Biochemist: The target is a stress responsive protein from Bacillales: MNTSNIKHMVVFKLHGGKNNANAEQFLKISEEELTTIPGVEQFEVLRQVSAKADYDYGFSMVFANQAAYEAYNNHPVHTQYVAERWMKEVSSFQEIDFQIFE

The starting nanobody, numbered sequentially along its chain, is: QWQLVESGGGLVQAGGSLRLSCTASGFLLRKAPTGWYRQTAGNEREWVAFITPDGRTDYADSVKGRFTISRDNAKNTVYLQMNSLKPEDTAVYYCAALDLKTSPGFHWGQGTPVTVSS

Predicted starting complex, target first:
Amino acid sequence: MNTSNIKHMVVFKLHGGKNNANAEQFLKISEEELTTIPGVEQFEVLRQVSAKADYDYGFSMVFANQAAYEAYNNHPVHTQYVAERWMKEVSSFQEIDFQIFE
Amino acid sequence: QWQLVESGGGLVQAGGSLRLSCTASGFLLRKAPTGWYRQTAGNEREWVAFITPDGRTDYADSVKGRFTISRDNAKNTVYLQMNSLKPEDTAVYYCAALDLKTSPGFHWGQGTPVTVSS
Repeated sequence: MNTSNIKHMVVFKLHGGKNNANAEQFLKISEEELTTIPGVEQFEVLRQVSAKADYDYGFSMVFANQAAYEAYNNHPVHTQYVAERWMKEVSSFQEIDFQIFE
Repeated sequence: QWQLVESGGGLVQAGGSLRLSCTASGFLLRKAPTGWYRQTAGNEREWVAFITPDGRTDYADSVKGRFTISRDNAKNTVYLQMNSLKPEDTAVYYCAALDLKTSPGFHWGQGTPVTVSS
């Protein structure tokens, strides 16, 4: 990862928290759909292991630069995914975007 | 400040109708995915309906055919028309808009209670 790369992270809860019976399917479908978008690199599905945090899951991915991130954010597949899946199943979330600190 | 204010809730008999309104200030609803959610005591909020910036809509199976979401861009307002109401529709109804830019997250209204009596 170089200094222009953006590490895009989102941490979230699903409705019902860790007891959500559809959590595995939501995570699998999310990875399947979002990784079809050009520019998505190093996609990871993450589980919370801290007792200090209020989010149960996370996604992380890397974009080459700001333009690639903006193209992802505006991509029709991403827009469809947000409307059809995220809006229905996610109860709260936070986005966290990093670049390498020189 | 980004604010959402719901109105139009109340007490109605089964089979009746209500129209909920959600008016935004500080941002344009036509630019954000917007939805209605509801919550009963002791349970988590559940999704009811959404409308996208380009006008696509979808509904939870439990309300499909009875509820209609719509948006009036001139009034910066989203509506939920609820018809053929049932006692199980009793809940506090919340409007939410999804911000993916300035303050990422759901922006929630305060909620409007709906009671459907049998």

Structural biologist: Every structure and every effect on binding here is computed, not measured.

Biochemist: The first round is P104S/G105S, in the binder's CDR3. P104 rests against target E95, and G105 grazes target F93. What happens?

Structural biologist: Computed binding goes up, and this becomes the running best. S104 hydrogen-bonds to target Q94 and pairs backbone to backbone with E95. Losing proline frees a backbone NH and may help the loop pair with this target strand, though the two edits aren't tested separately.

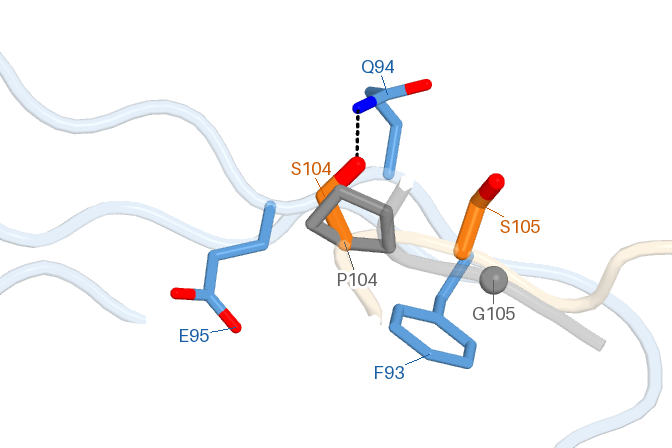
P104S/G105S beside target F93, Q94 and E95, with old side chains gray, new ones orange and target residues blue. Only one of the repeated predictions is pictured each time, with dashes for its possible hydrogen bonds; some don't hold up in repeat predictions, and the text doesn't count them.

Biochemist: Next is G35M in CDR1, where the glycine only brushes target M87.

Structural biologist: That is predicted to bind far more weakly, so glycine stays. M35 lies against M87, but binder P33, Y37 and L98 lose contacts with the target's helical surface. The added bulk probably crowds its neighbours out of place.

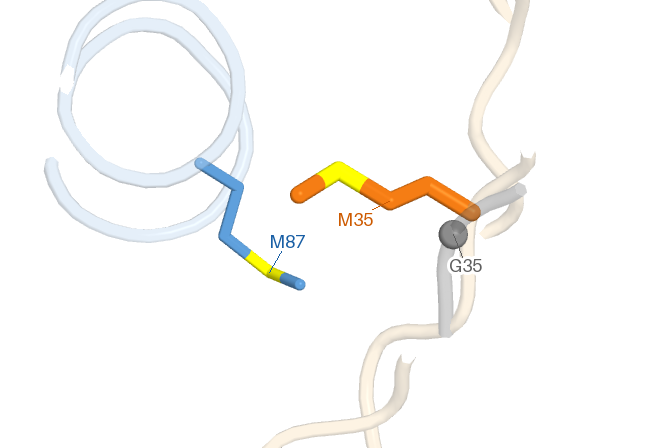
G35M beside target M87.

Biochemist: What about G55S, at a CDR2 position with no lasting target contact?

Structural biologist: Computed binding is essentially unchanged, and the edit isn't kept. Serine doesn't engage the target either, which likely explains it.

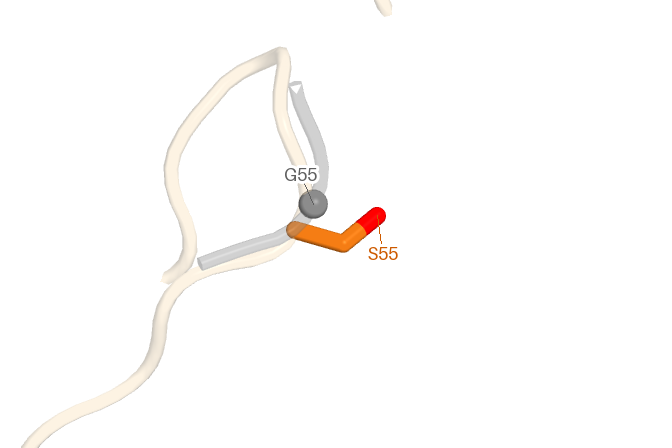
G55S, with no target residue near enough to show.

Biochemist: Then P33M/S103H. P33 in CDR1 touches target A83 and M87, while S103 in CDR3 just reaches target E95.

Structural biologist: The pair is predicted to boost binding, and both edits carry forward. M33 keeps proline's contacts and adds target T79 and V82, while H103 still only grazes E95. Broader hydrophobic coverage of the helix is a plausible reason, but neither edit is isolated.

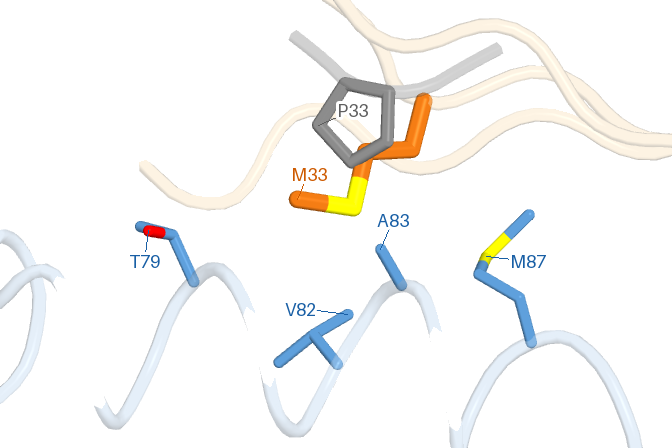
P33M beside target T79, V82, A83 and M87.

Biochemist: With M33 covering target T79, V82, A83 and M87, what does M33W do?

Structural biologist: Computed binding goes down, and the running best stands. Tryptophan touches the same residues, so the contacts don't explain the drop. Its double ring may be too large to sit comfortably.

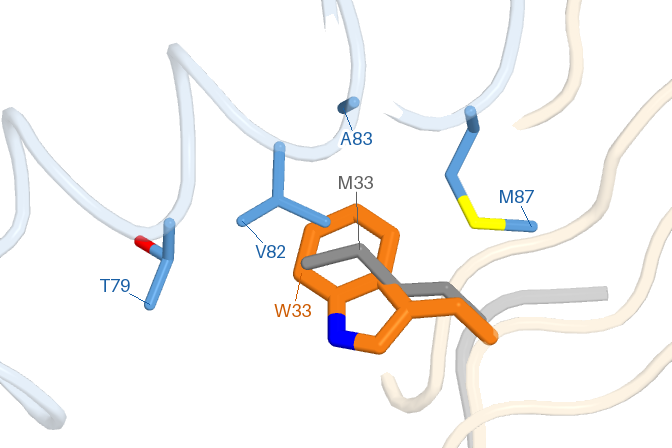
M33W beside target T79, V82, A83 and M87.

Biochemist: And M33F, replacing that methionine on the same helical patch?

Structural biologist: This design is predicted to bind more tightly and becomes the running best. F33 has the same partners, while binder L98 loses contact with target M87. I infer a better fit in shape, with one flat, nonpolar ring suiting the patch more than a flexible chain or a double ring.

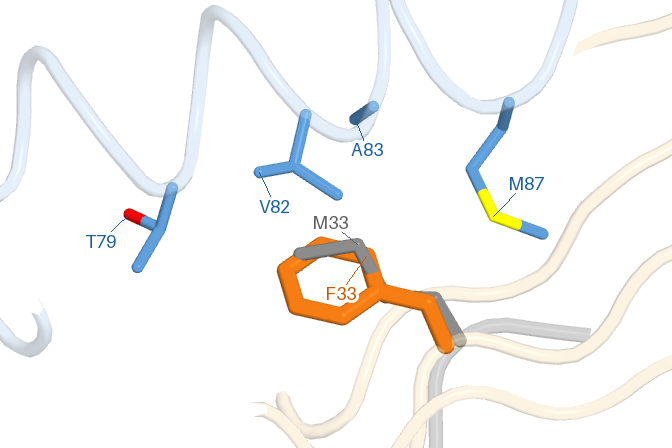
M33F beside target T79, V82, A83 and M87.

Biochemist: Now S104M/F106Y in CDR3. S104 hydrogen-bonds to target Q94 and E95, and F106 nestles among target W86, M87, V90 and F93.

Structural biologist: Together they are predicted to diminish binding, so neither is kept. M104 retains the backbone pairing with E95 but loses the bond to Q94. Y106 hydrogen-bonds to the backbone of W86 and V90, and lies against target M87, V90, S91 and F93. Those bonds may not repay the cost of burying a hydroxyl, or methionine may be the problem.

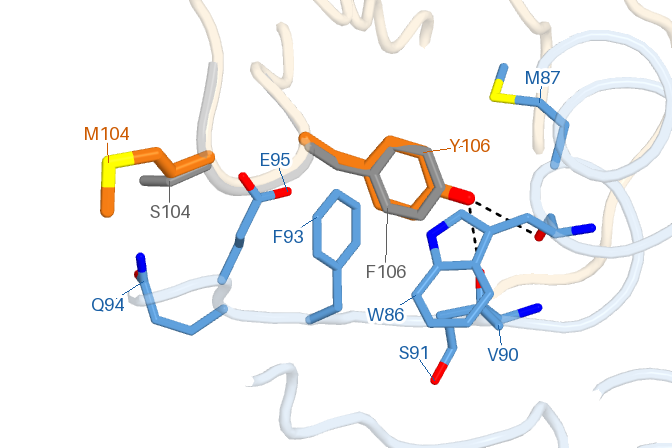
S104M/F106Y beside target W86, M87, V90, S91, F93, Q94 and E95.

Biochemist: How does F33L/R56N fare? F33 spans target T79, V82, A83 and M87, and R56 in CDR2 forms a salt bridge with target E84.

Structural biologist: Computed binding goes down sharply, and both edits are dropped. L33 no longer reaches T79, and N56 makes no persistent contact. Reduced helix coverage and the missing charge pair could both contribute.

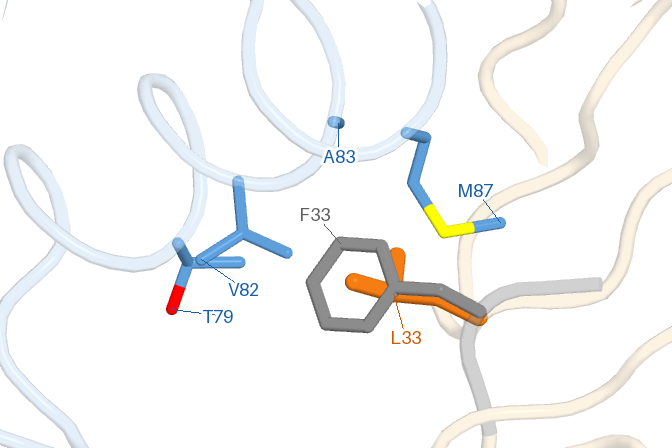
F33L beside target T79, V82, A83 and M87.

Biochemist: The next round is G35Y/F50R. G35 skims target M87, and F50 in CDR2 leans on target A83 and K88.

Structural biologist: It is predicted to bind much more weakly, leaving the running best in place. The variant can't be placed reliably on the target, so its contacts are unknown. Tyrosine may overfill position 35, as methionine seems to, and arginine would bring a positive charge near K88, but both ideas are conjecture.

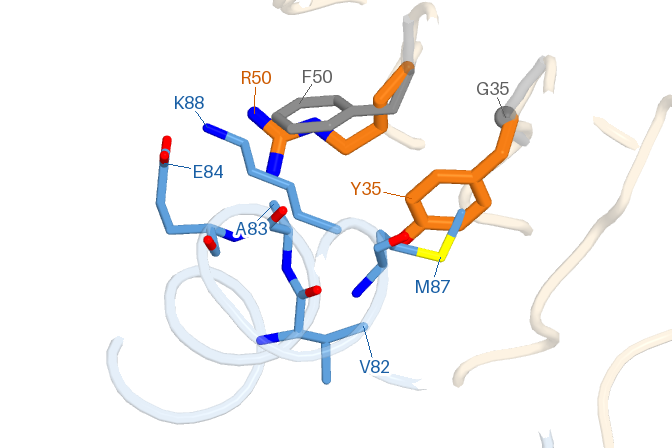
G35Y/F50R laid onto the earlier design's pose, beside target V82, A83, E84, M87 and K88.

Biochemist: What about R30S/D54G, in CDR1 and CDR2? Neither original residue touches the target consistently.

Structural biologist: Computed binding holds about level, and the edits aren't adopted. The replacements make no stable contacts either, so these side chains probably matter little to the interface.

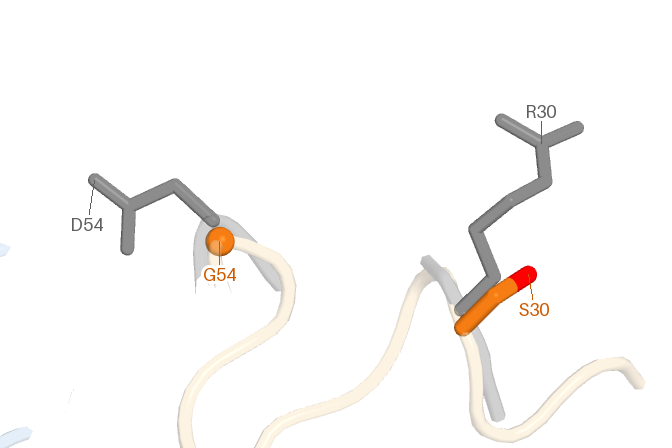
R30S/D54G, with no target residue near enough to show.

Biochemist: Then S105V/F106T. S105 lightly touches target F93 and Q94, and F106 sits against target W86, M87, V90 and F93.

Structural biologist: These are predicted to diminish binding greatly and are set aside. V105 only grazes F93, T106 keeps just M87, and binder R56 loses its salt bridge to target E84. Threonine is probably too small for the ring's site, although valine may share the blame.

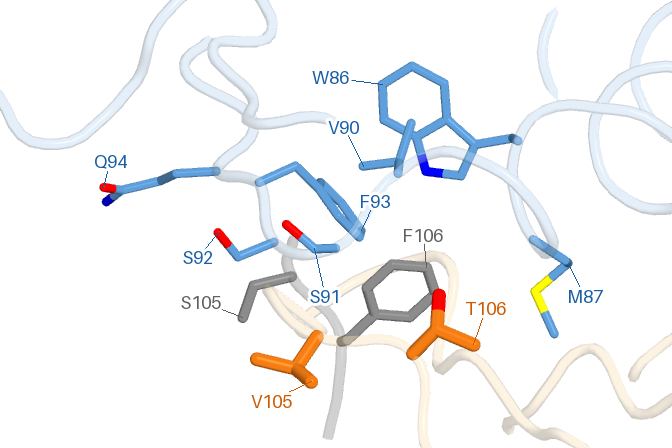
S105V/F106T beside target W86, M87, V90, S91, S92, F93 and Q94.

Biochemist: And F33Y/S105I? F33 again covers target T79, V82, A83 and M87, with S105 at the fringe of target F93 and Q94.

Structural biologist: The variant is predicted to bind more weakly, so F33 and S105 stay. Y33 loses T79, while I105 settles against Q94. The hydroxyl may shift the ring on the helix, or the branched isoleucine may disturb CDR3. This round can't separate them.

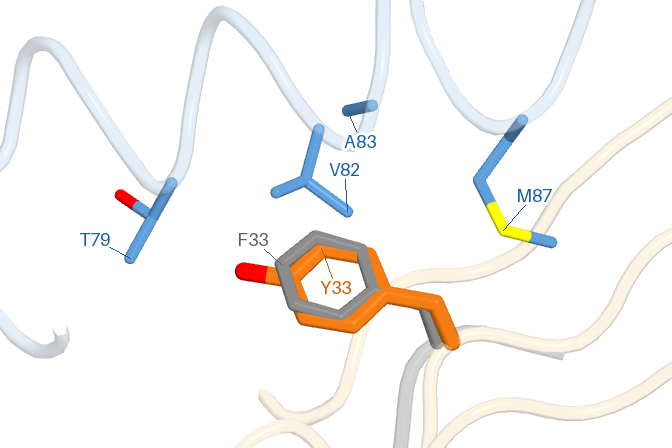
F33Y beside target T79, V82, A83 and M87.

Biochemist: F33S/T34F changes that same helix-covering ring and its CDR1 neighbour, which just brushes target M87. What follows?

Structural biologist: Computed binding goes down a long way, and the running best is unchanged. S33 retains only M87, and F34 hardly touches it. Other contacts shift too, with binder L100 leaving target H78. A ring at 34 apparently can't stand in for one at 33.

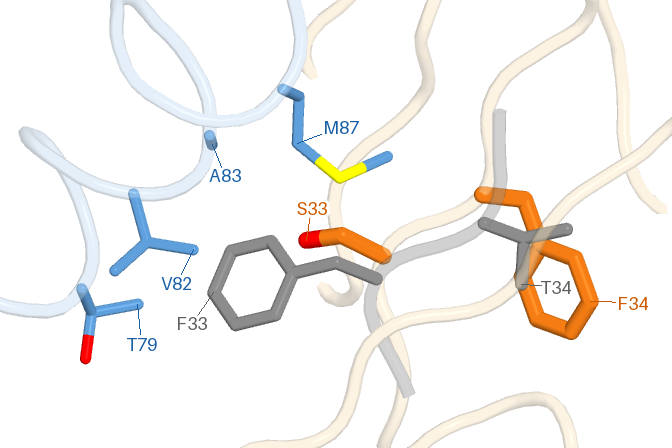
F33S/T34F beside target T79, V82, A83 and M87.

Biochemist: Next, K101H/S104A in CDR3. K101 grazes target N73 and N74, while S104 bonds to target Q94 and the backbone of E95.

Structural biologist: There is little change in computed binding, so neither edit carries forward. H101 gains a hydrogen bond to N74, and A104 loses the one to Q94 but keeps the backbone pairing. The gain and loss may cancel, or the backbone pairing may be what matters most at 104.

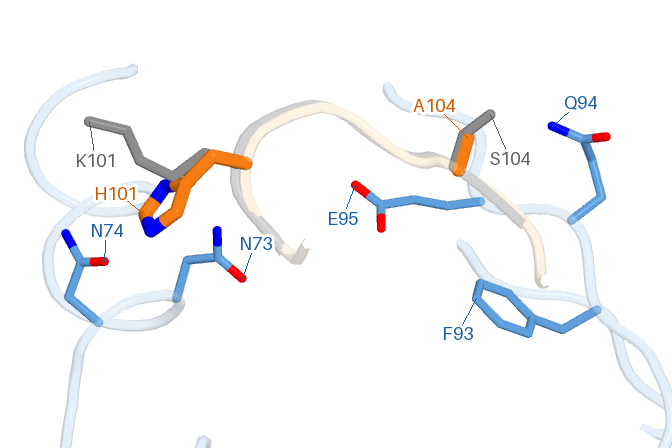
K101H/S104A beside target N73, N74, F93, Q94 and E95.

Biochemist: What does R56Y/F106D do? R56 pairs with target E84, and F106 contacts target W86, M87, V90 and F93.

Structural biologist: That design is predicted to bind far more weakly and isn't kept. Y56 trades the salt bridge for a hydrogen bond to E84. D106 touches target S92 and F93 and bonds to the F93 backbone, but gives up W86, M87 and V90. A carboxylate likely suits this hydrophobic site poorly, and losing the salt bridge may add to the cost.

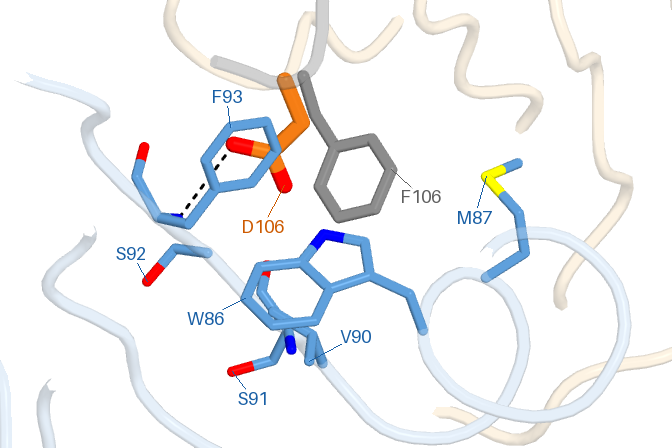
F106D beside target W86, M87, V90, S91, S92 and F93.

Biochemist: And F106I alone, replacing the ring in that same hydrophobic site?

Structural biologist: Computed binding goes down steeply, so phenylalanine stays. I106 holds on to target M87 and F93 but loses W86 and V90. This edit isolates the position, and it suggests that being hydrophobic isn't enough without the ring's reach and shape.

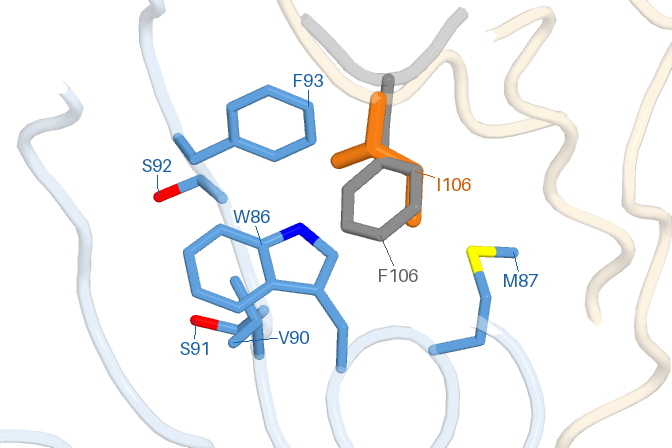
F106I beside target W86, M87, V90, S91, S92 and F93.

Biochemist: Which design comes out best overall?

Structural biologist: The one from the sixth round, carrying P33F/S103H/P104S/G105S relative to the start. It is predicted to bind far more tightly than the starting nanobody, with a confidently modelled interface: QWQLVESGGGLVQAGGSLRLSCTASGFLLRKAFTGWYRQTAGNEREWVAFITPDGRTDYADSVKGRFTISRDNAKNTVYLQMNSLKPEDTAVYYCAALDLKTHSSFHWGQGTPVTVSS

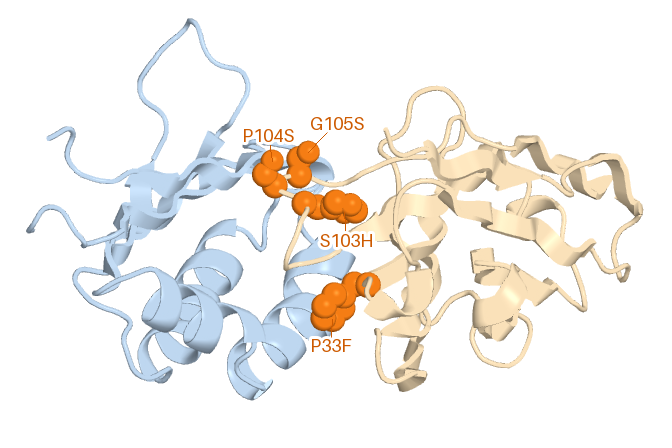
The whole final complex, with the target pale blue, the binder pale orange and side chains that differ from the start as orange spheres.

Biochemist: So what does this target want from a binder?

Structural biologist: The predictions favor phenylalanine at two binder positions that share target M87. F33 also covers the target helix at T79, V82 and A83, and F106 reaches target W86, V90 and F93. At binder 104, they favor a small residue such as serine whose backbone can pair with target E95.

Around these, the modelled interface has binder R56 and D58 forming salt bridges with target E84 and K88 respectively, and binder W47 and F50 lying against K88. Framework Y37 and R45 hydrogen-bond to target M87 and H15. None of these is edited alone, so their individual worth is uncertain.

The predictions argue against bulk at binder 35, tryptophan at 33 and isoleucine at 106. With less certainty, because the edits come in pairs, they also disfavor smaller or more polar side chains at 33 and 106, and giving up R56. The edits at 30, 54 and 55, which stay clear of the target, offer no predicted gain.